Designing a nanobody against VanY

The target is the D-alanyl-D-alanine carboxypeptidase VanY, or possibly one domain of it: MDRAPEGKWIEKNAWKYGFILRYPSDKTDVTGIQYEPWHIRYVGLPHSTIMQKMNLALEEYLNYLKEEESISASIEGKKYTMSYYRFFQNKTMDVEIPLNEFREISVNNMDGVIMTTSS

The starting binder is a nanobody, numbered sequentially along its chain: QVQLVESGGGPVEAGGSLRLSCAASGRIRRTAEMAWFRQAPGKEREFLSVLYSAGRPASIADSVKGRFTMSRDPAKITVYLQMNGLKPEDTAVYYCAARRRLIFDGGDNQSQFDDWGQGTQVTVSS

Computed backbone of the complex, before any changes:
């Protein structure tokens, strides 16, 4: 990977395509990892957009979702709802999903899953 | 089930200052995005300022930039509008508004806000 111009483009633009800089220089106290400008991670839209605009490392974003349990966002005229569901050992989870909405389920490295719906 | 109560309005002479307060109660989160609007007689409701969720700088309308400043009480769900250098054209009913949805694509029009206060009158005499 050419580092000079393409690297700068990736840092400024990757979030538009669902990627984040995994270990930002200003988040060492949160991630425990020093700045690694080559570490790009796919998290998907709208997550990458929200994290960029709120200046959140992945750990901060996941804790934010966990504390809020459900948030919604409007990005470029599209509405997103992100819901955090915690793992509960040996239990079935009932999840209400609105009809007529696209949904995506992602597993995080913590104690839960995130369901993202869009309309 | 969200209540917003504005206060601090009243008569003021041109060049003067006022500080409006908006206290929020009910089912509202500390992360709610809160805004000020105003409506002058015979005009449409005008956006003035919004405090976004953490990590985003406040937005303020060009018409009042440099004179009005929005702030938040960190201990309460209360926002303020400091208005300096008041002019007769600032005469209006000032409204506080709140929304739960995060808006990242220019969401400062009144349709983006779910809850509204009843307003406080500001009258600027010459």
């Amino acid at each position: 990977m050419d580092r000079a111009p393409e690297g700068k483009w990736i840092e400024k633009n990757a979030w538009k395509y669902g990627f984040i800089l995994r270990y930002p220089s200003d988040k060492t106290d949160v991630t425990g990892i020093q700045y690694e400008p080559w570490h790009i991670r796919y998290v998907g839209l709208p997550h990458s957009t929200i994290m960029q605009k709120m200046n959140l490392a992945l750990e901060e974003y996941l804790n934010y979702l966990k504390e809020e349990e459900s948030i919604s966002a409007s990005i470029e005229g599209k509405k997103y709802t992100m819901s955090y569901y915690r793992f509960f050992q040996n239990k079935t989870m009932d999840v209400e999903i609105p009809l007529n909405e696209f949904r995506e389920i992602s597993v995080n490295n913590m104690d839960g899953v995130i369901m993202t719906t869009s309309s | 089930q969200v209540q917003l109560v504005e206060s601090g309005g009243g008569p003021v002479e041109a060049g003067g200052s006022l500080r409006l307060s908006c206290a929020a109660s009910g089912r509202i989160r500390r992360t709610a995005e809160m805004a000020w609007f105003r409506q002058a007689p015979g005009k449409e409701r005008e956006f003035l300022s919004v405090l976004y969720s953490a990590g985003r700088p406040a937005s303020i309308a060009d018409s009042v930039k440099g004179r009005f400043t929005m702030s938040r009480d960190p201990a309460k769900i209360t926002v303020y509008l400091q208005m300096n250098g008041l002019k007769p054209e600032d005469t209006a009913v000032y409204y506080c508004a709140a929304r739960r949805r995060l808006i990242f694509d220019g969401g400062d029009n009144q349709s983006q806000f779910d809850d509204w206060g009843q307003g406080t009158q500001v009258t600027v005499s010459s």

The target site includes helical residues, among them Ile50, Lys53, Met54, Tyr64 and Glu68, and a strand running through Ser72, Ala73, Ser74 and Ile75. At the start, the binder's CDR3 lies along this strand, with Leu102 and Phe104 making backbone hydrogen bonds to it, while Arg29 in CDR1 forms a salt bridge with target Glu68. All structures and binding outcomes here are computed predictions, not laboratory measurements.

The first step changes Arg101 to Asn and Phe104 to Gln, and predicted affinity decreases. Arg101 rested on target Ser72 and Ala73, and Phe104 on Ile50, Lys53, Met54, Ala73 and Ile75. The variant has no reliable pose. A polar amide probably suits that largely hydrophobic patch poorly, though this step cannot separate the substitutions. Both are dropped.

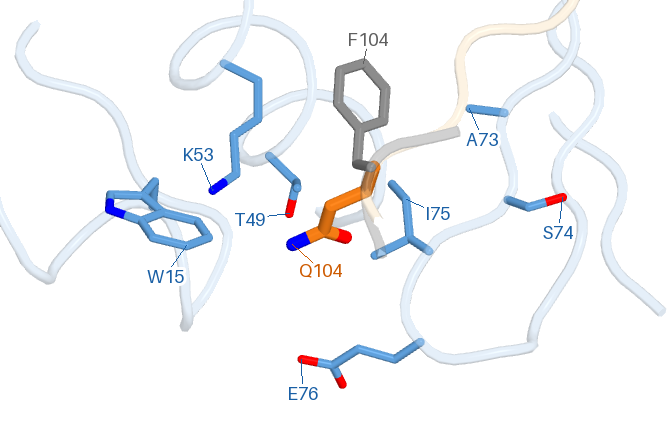
Phe104 to Gln near target Lys53, Ala73 and Ile75, with the old side chain gray, the new one orange and target residues blue. Dashes in these pictures mark polar contacts in a single prediction; only those that persist from model to model count as bonds in the text.

Changing Ala54 to Tyr in CDR2 leaves predicted affinity about the same. Alanine only grazed target Met54, whereas the ring packs against both Met54 and Tyr64. There is room for it, but the added contact brings no evident gain, and Ala54 stays.

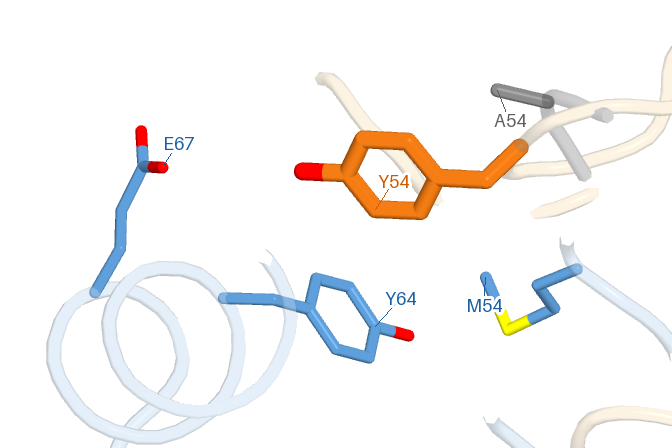
Ala54 to Tyr, with target Met54, Tyr64 and Glu67.

With Arg101 to Asn alone, the design is about as likely to bind, by the model. Asparagine removes a positive charge near target Lys79 and hydrogen bonds to Ser72, Ser74 and the backbone of Ala73. It is not adopted, but its harmlessness points to Gln104 as the likely trouble in the first step.

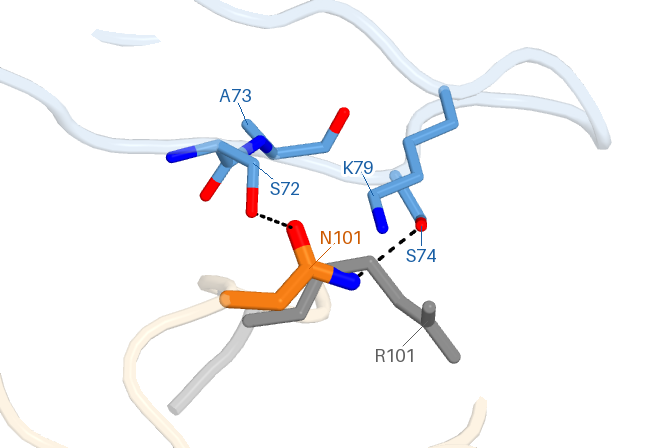
Arg101 to Asn, with target Ser72, Ala73, Ser74 and Lys79.

The next step combines Gly55 to Asn, Arg101 to Thr and Phe104 to Leu, and predicted affinity increases. Where Gly55 made only glancing contact, the binder's Asn55 hydrogen bonds to the backbone of the target's own Asn55. Thr101 lies against target Ser72, Ala73 and Ser74, with no charge to oppose Lys79. Leu104 gives up Met54 but keeps the rest of the hydrophobic patch and the backbone bond to Ser74. Elsewhere, binder Arg56 gains contact with target Lys53, and binder Asp105 loses its bond to Gly77. The credit cannot be divided, and all three substitutions enter the best design so far.

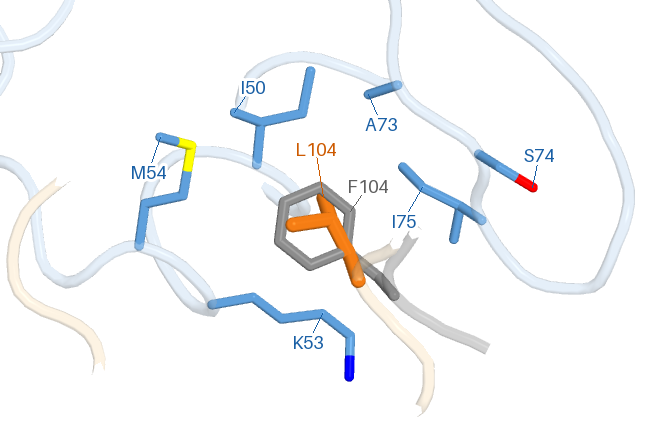
Phe104 to Leu, with target Ile50, Lys53, Met54, Ala73 and Ile75.

Thr101 to Gln lowers predicted affinity. Threonine sat closely on the target strand, and with glutamine the model cannot place the binder confidently. Threonine branches at its beta carbon, which favors an extended backbone, so a long flexible side chain may support the strand pairing less well. Thr101 stays.

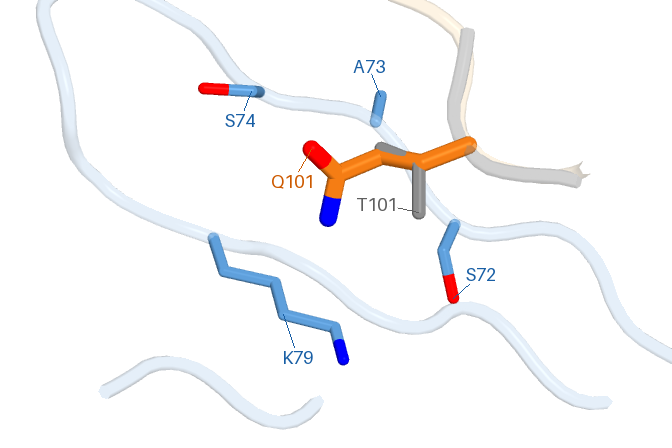
Thr101 to Gln, with target Ser72, Ala73, Ser74 and Lys79.

Thr101 to Arg restores the original residue, and the design is less likely to bind, by the model. Threonine's packing gives way to an uncertain pose, perhaps in part because a positive charge returns near target Lys79. Arginine did allow a pose in the starting design, so its effect seems to depend on the other residues present. Threonine is retained.

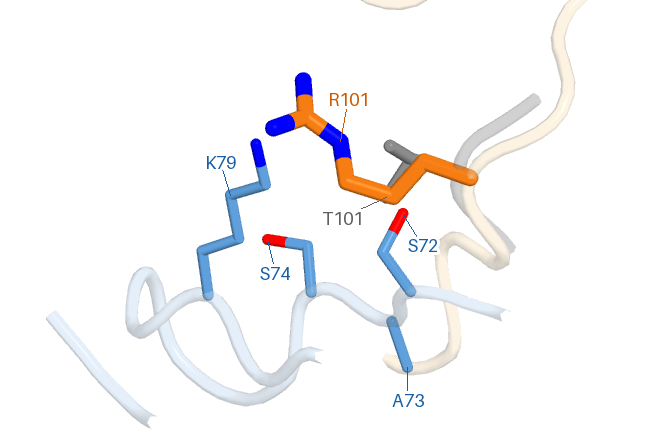
Thr101 to Arg, with target Ser72, Ala73, Ser74 and Lys79.

Ser53 to Asn together with Leu102 to Ile leaves predicted affinity essentially unchanged. Asn53 hydrogen bonds to target Tyr64 as serine did. Ile102 keeps the backbone bonds to Ser72 and Ser74 and the packing on Met54 and Ala73, but no longer reaches Tyr64. Some CDR1 contacts with target Glu68 also disappear, at no apparent net cost. Neither substitution is kept.

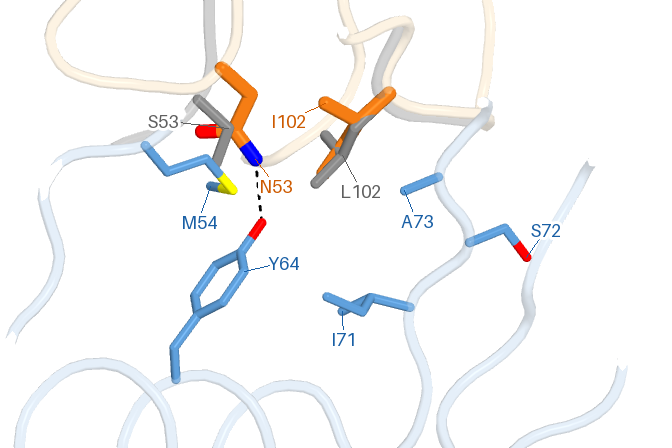
Leu102 to Ile and Ser53 to Asn, with target Met54, Tyr64, Ser72 and Ala73.

With Arg29 to Lys, Thr101 to Gln and Leu104 to Ala, predicted affinity is far lower. The old residues engaged target Glu68, the strand and the hydrophobic patch respectively, and no dependable pose remains. Gln101 is already unfavorable alone. Alanine, too short to cover Ile50 and Ile75, plausibly adds to the loss, but neither it nor Lys29 is isolated. All three are discarded.

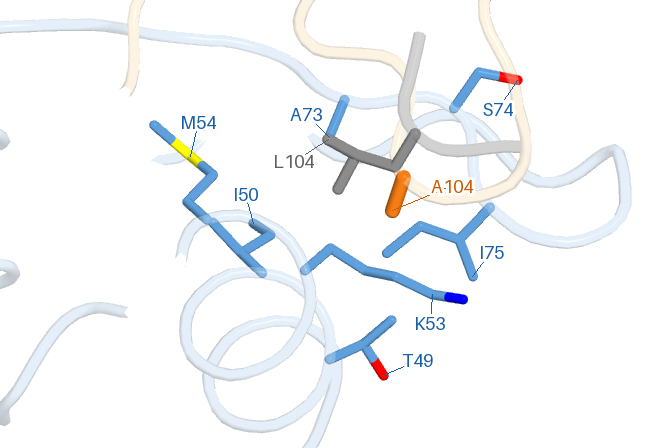
Leu104 to Ala, with target Ile50, Lys53, Ala73 and Ile75.

Pairing Thr31 to Arg with Thr101 to Phe decreases predicted affinity. Thr31 touched target Tyr64 and hydrogen bonded to Glu68, while Thr101 lay on the strand. The new pose is too uncertain to read. A bulky ring at 101 may fit poorly, but Arg31 could also be responsible, and both threonines remain.

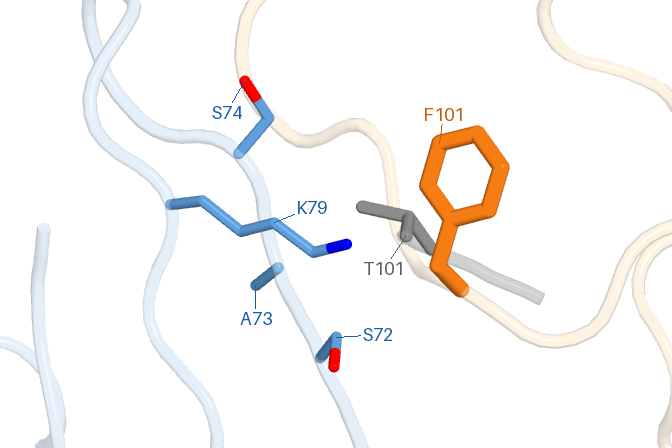
Thr101 to Phe, with target Ser72, Ala73, Ser74 and Lys79.

After Arg29 to Tyr, the design is about equally likely to bind, by the model. Arginine offered target Glu68 a salt bridge, a hydrogen bond and packing, whereas tyrosine makes no lasting contact. That salt bridge therefore appears dispensable. Arg29 stays, as nothing is gained.

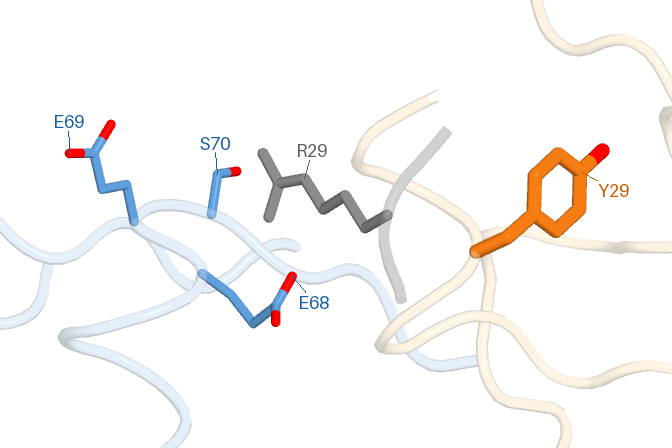
Arg29 to Tyr, with target Glu68, Glu69 and Ser70.

Thr101 to Ser gives lower predicted affinity. Serine keeps the hydroxyl and lacks only a methyl group, yet threonine's fit on target Ser72, Ala73 and Ser74 is replaced by no trustworthy pose. Being small and polar is thus not enough in this design. The branch probably matters, through packing or backbone preference, and Thr101 is kept.

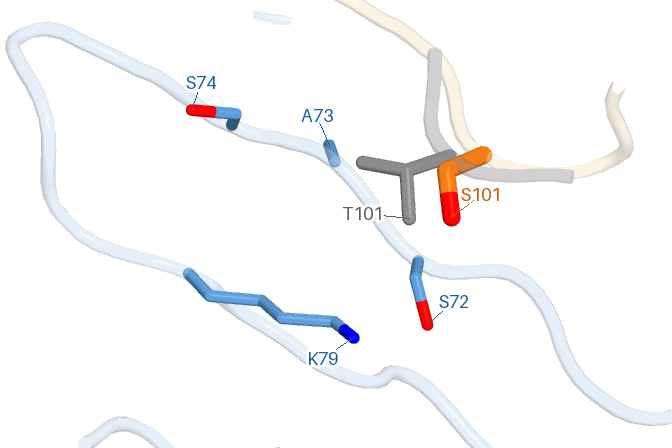
Thr101 to Ser, with target Ser72, Ala73, Ser74 and Lys79.

Ser53 to Gly makes little difference to predicted affinity. The hydrogen bond to target Tyr64 goes, and glycine merely brushes Met54. That bond seems to contribute little, perhaps because water can serve the same groups. Ser53 remains.

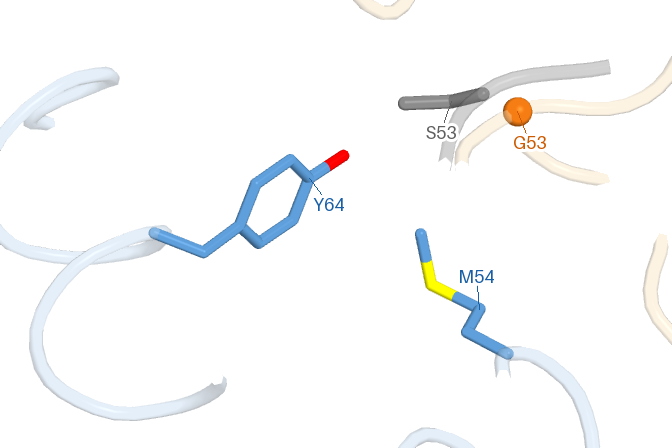
Ser53 to Gly, with target Met54 and Tyr64.

Arg30 to Gly and Thr31 to Leu together raise predicted affinity. Position 30 has no steady target contact before or after, and Leu31 loses threonine's contacts with target Tyr64 and Glu68. Meanwhile binder Arg29 moves its salt bridge from Glu68 to Glu69. These contacts do not explain the gain, although glycine might let CDR1 settle differently. Both substitutions join the best design so far.

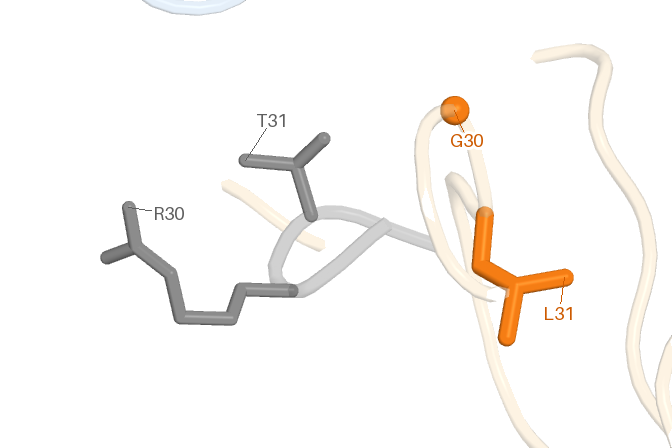
Thr31 to Leu and Arg30 to Gly, with the old binder laid onto the new pose and no target residue close enough to draw.

Pro57 to Leu in CDR2 makes the design more likely to bind, by the model. Neither residue steadily touches the target, so the effect is presumably indirect, with the loop freed from proline's backbone restraint. Binder Tyr52 now packs on target Met54, and Arg29 on Glu68 and Glu69. Binder Ser53 loses its bond to Tyr64, and Arg56 leaves Lys53 and Met54. Leu57 is carried forward.

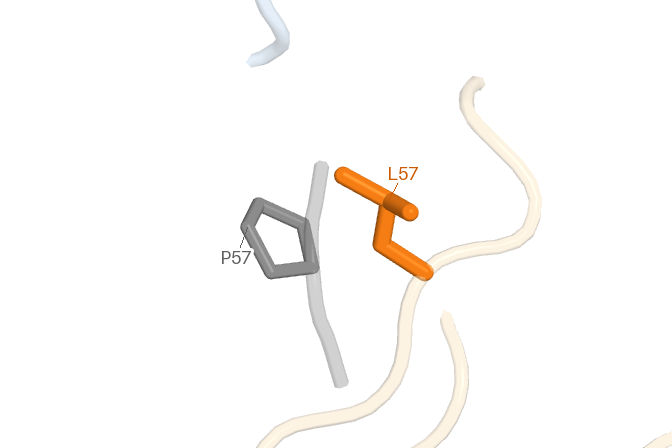
Pro57 to Leu, with the old binder laid onto the new pose and no target residue near enough to show.

With Arg100 to His in CDR3, predicted affinity is higher. Both residues only skim target Ser72, so the contacts offer no explanation. Histidine is shorter and mostly uncharged, which might suit the loop itself. His100 is kept.

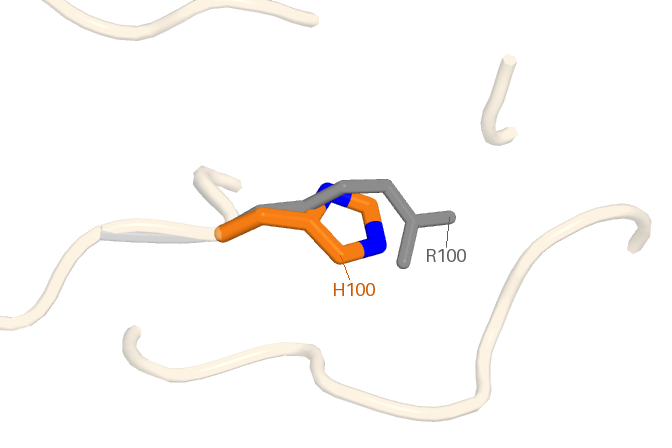
Arg100 to His, with no target residue within drawing range.

Gly30 to Ala with Tyr52 to Trp decreases predicted affinity sharply. In the best design so far, Gly30 makes a backbone hydrogen bond to target Glu68, but alanine only brushes Glu68 and Tyr64. Trp52 keeps tyrosine's contact with target Met54 and adds Lys53. Around them, binder Arg29 shifts from Glu67 and Glu69 toward Glu68 and Ser70, Leu31 meets Tyr64, and Ala54 leaves it. Either a stiffer CDR1 or the larger ring could be displacing the binder. Both substitutions are dropped.

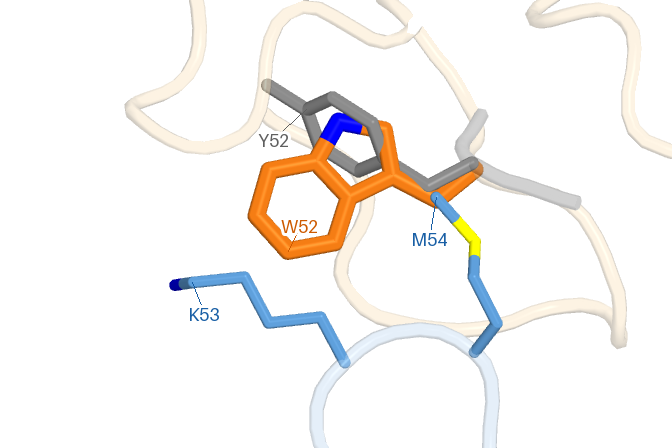
Tyr52 to Trp, with target Lys53 and Met54 and the old binder laid onto the new pose.

Ala54 to Gln with Leu102 to Ile leaves the design less likely to bind, by the model. Gln54 packs on target Met54 and Tyr64 as alanine did. Ile102 holds the strand pairing but loses Met54. Binder Asn55 also loses its bond to the Met54 backbone, and Arg29 its packing on Glu68 and Glu69. A looser hold around Met54 may be the cause, but Ile102 was tolerated in an earlier pairing, so the blame is uncertain. Neither is adopted.

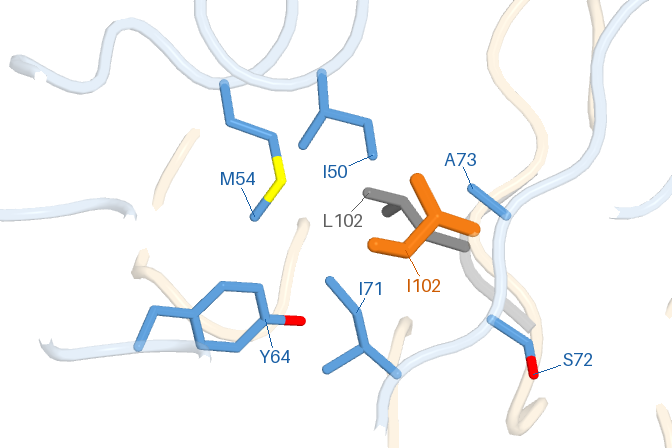
Leu102 to Ile, with target Met54, Tyr64, Ser72 and Ala73.

The best design overall carries Gly30, Leu31, Asn55, Leu57, His100, Thr101 and Leu104. Its predicted affinity is far higher than that of the start, and its modelled interface is moderately confident. Its sequence is: QVQLVESGGGPVEAGGSLRLSCAASGRIRGLAEMAWFRQAPGKEREFLSVLYSANRLASIADSVKGRFTMSRDPAKITVYLQMNGLKPEDTAVYYCAARHTLILDGGDNQSQFDDWGQGTQVTVSS

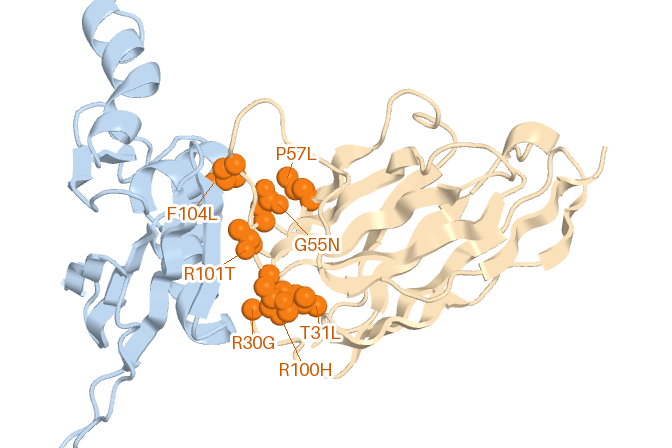
The whole final complex, with the target pale blue, the binder pale orange and side chains that differ from the start as orange spheres.

Against this target, the predictions favor a CDR3 that pairs with the exposed strand. Binder positions 102 and 104 make the backbone bonds to target Ser72 and Ser74, and binder Asp105 continues the hydrogen bonding from Ser74 to Gly77. Position 104 is best served by a sizeable hydrophobic side chain, such as leucine, over target Ile50, Lys53 and Ile75. Leucine suits 102, where it reaches Met54 and Ala73, and compact, branched threonine suits 101. Around target Met54, the favored binder residues are Tyr52, Ala54 and Asn55, while Arg29 and a flexible Gly30 meet the acidic stretch from target Glu67 to Glu69.

The predictions argue against replacing Thr101 with glutamine, arginine or serine. Less directly, they also disfavor a polar or tiny residue at 104 and the combination of Ala30 with Trp52. Extra bulk at binder position 54, the hydrogen bond from 53 and the salt bridge to target Glu68 count for little. Residues with little or no target contact deserve attention too, since the model prefers leucine to proline at 57 and histidine to arginine at 100.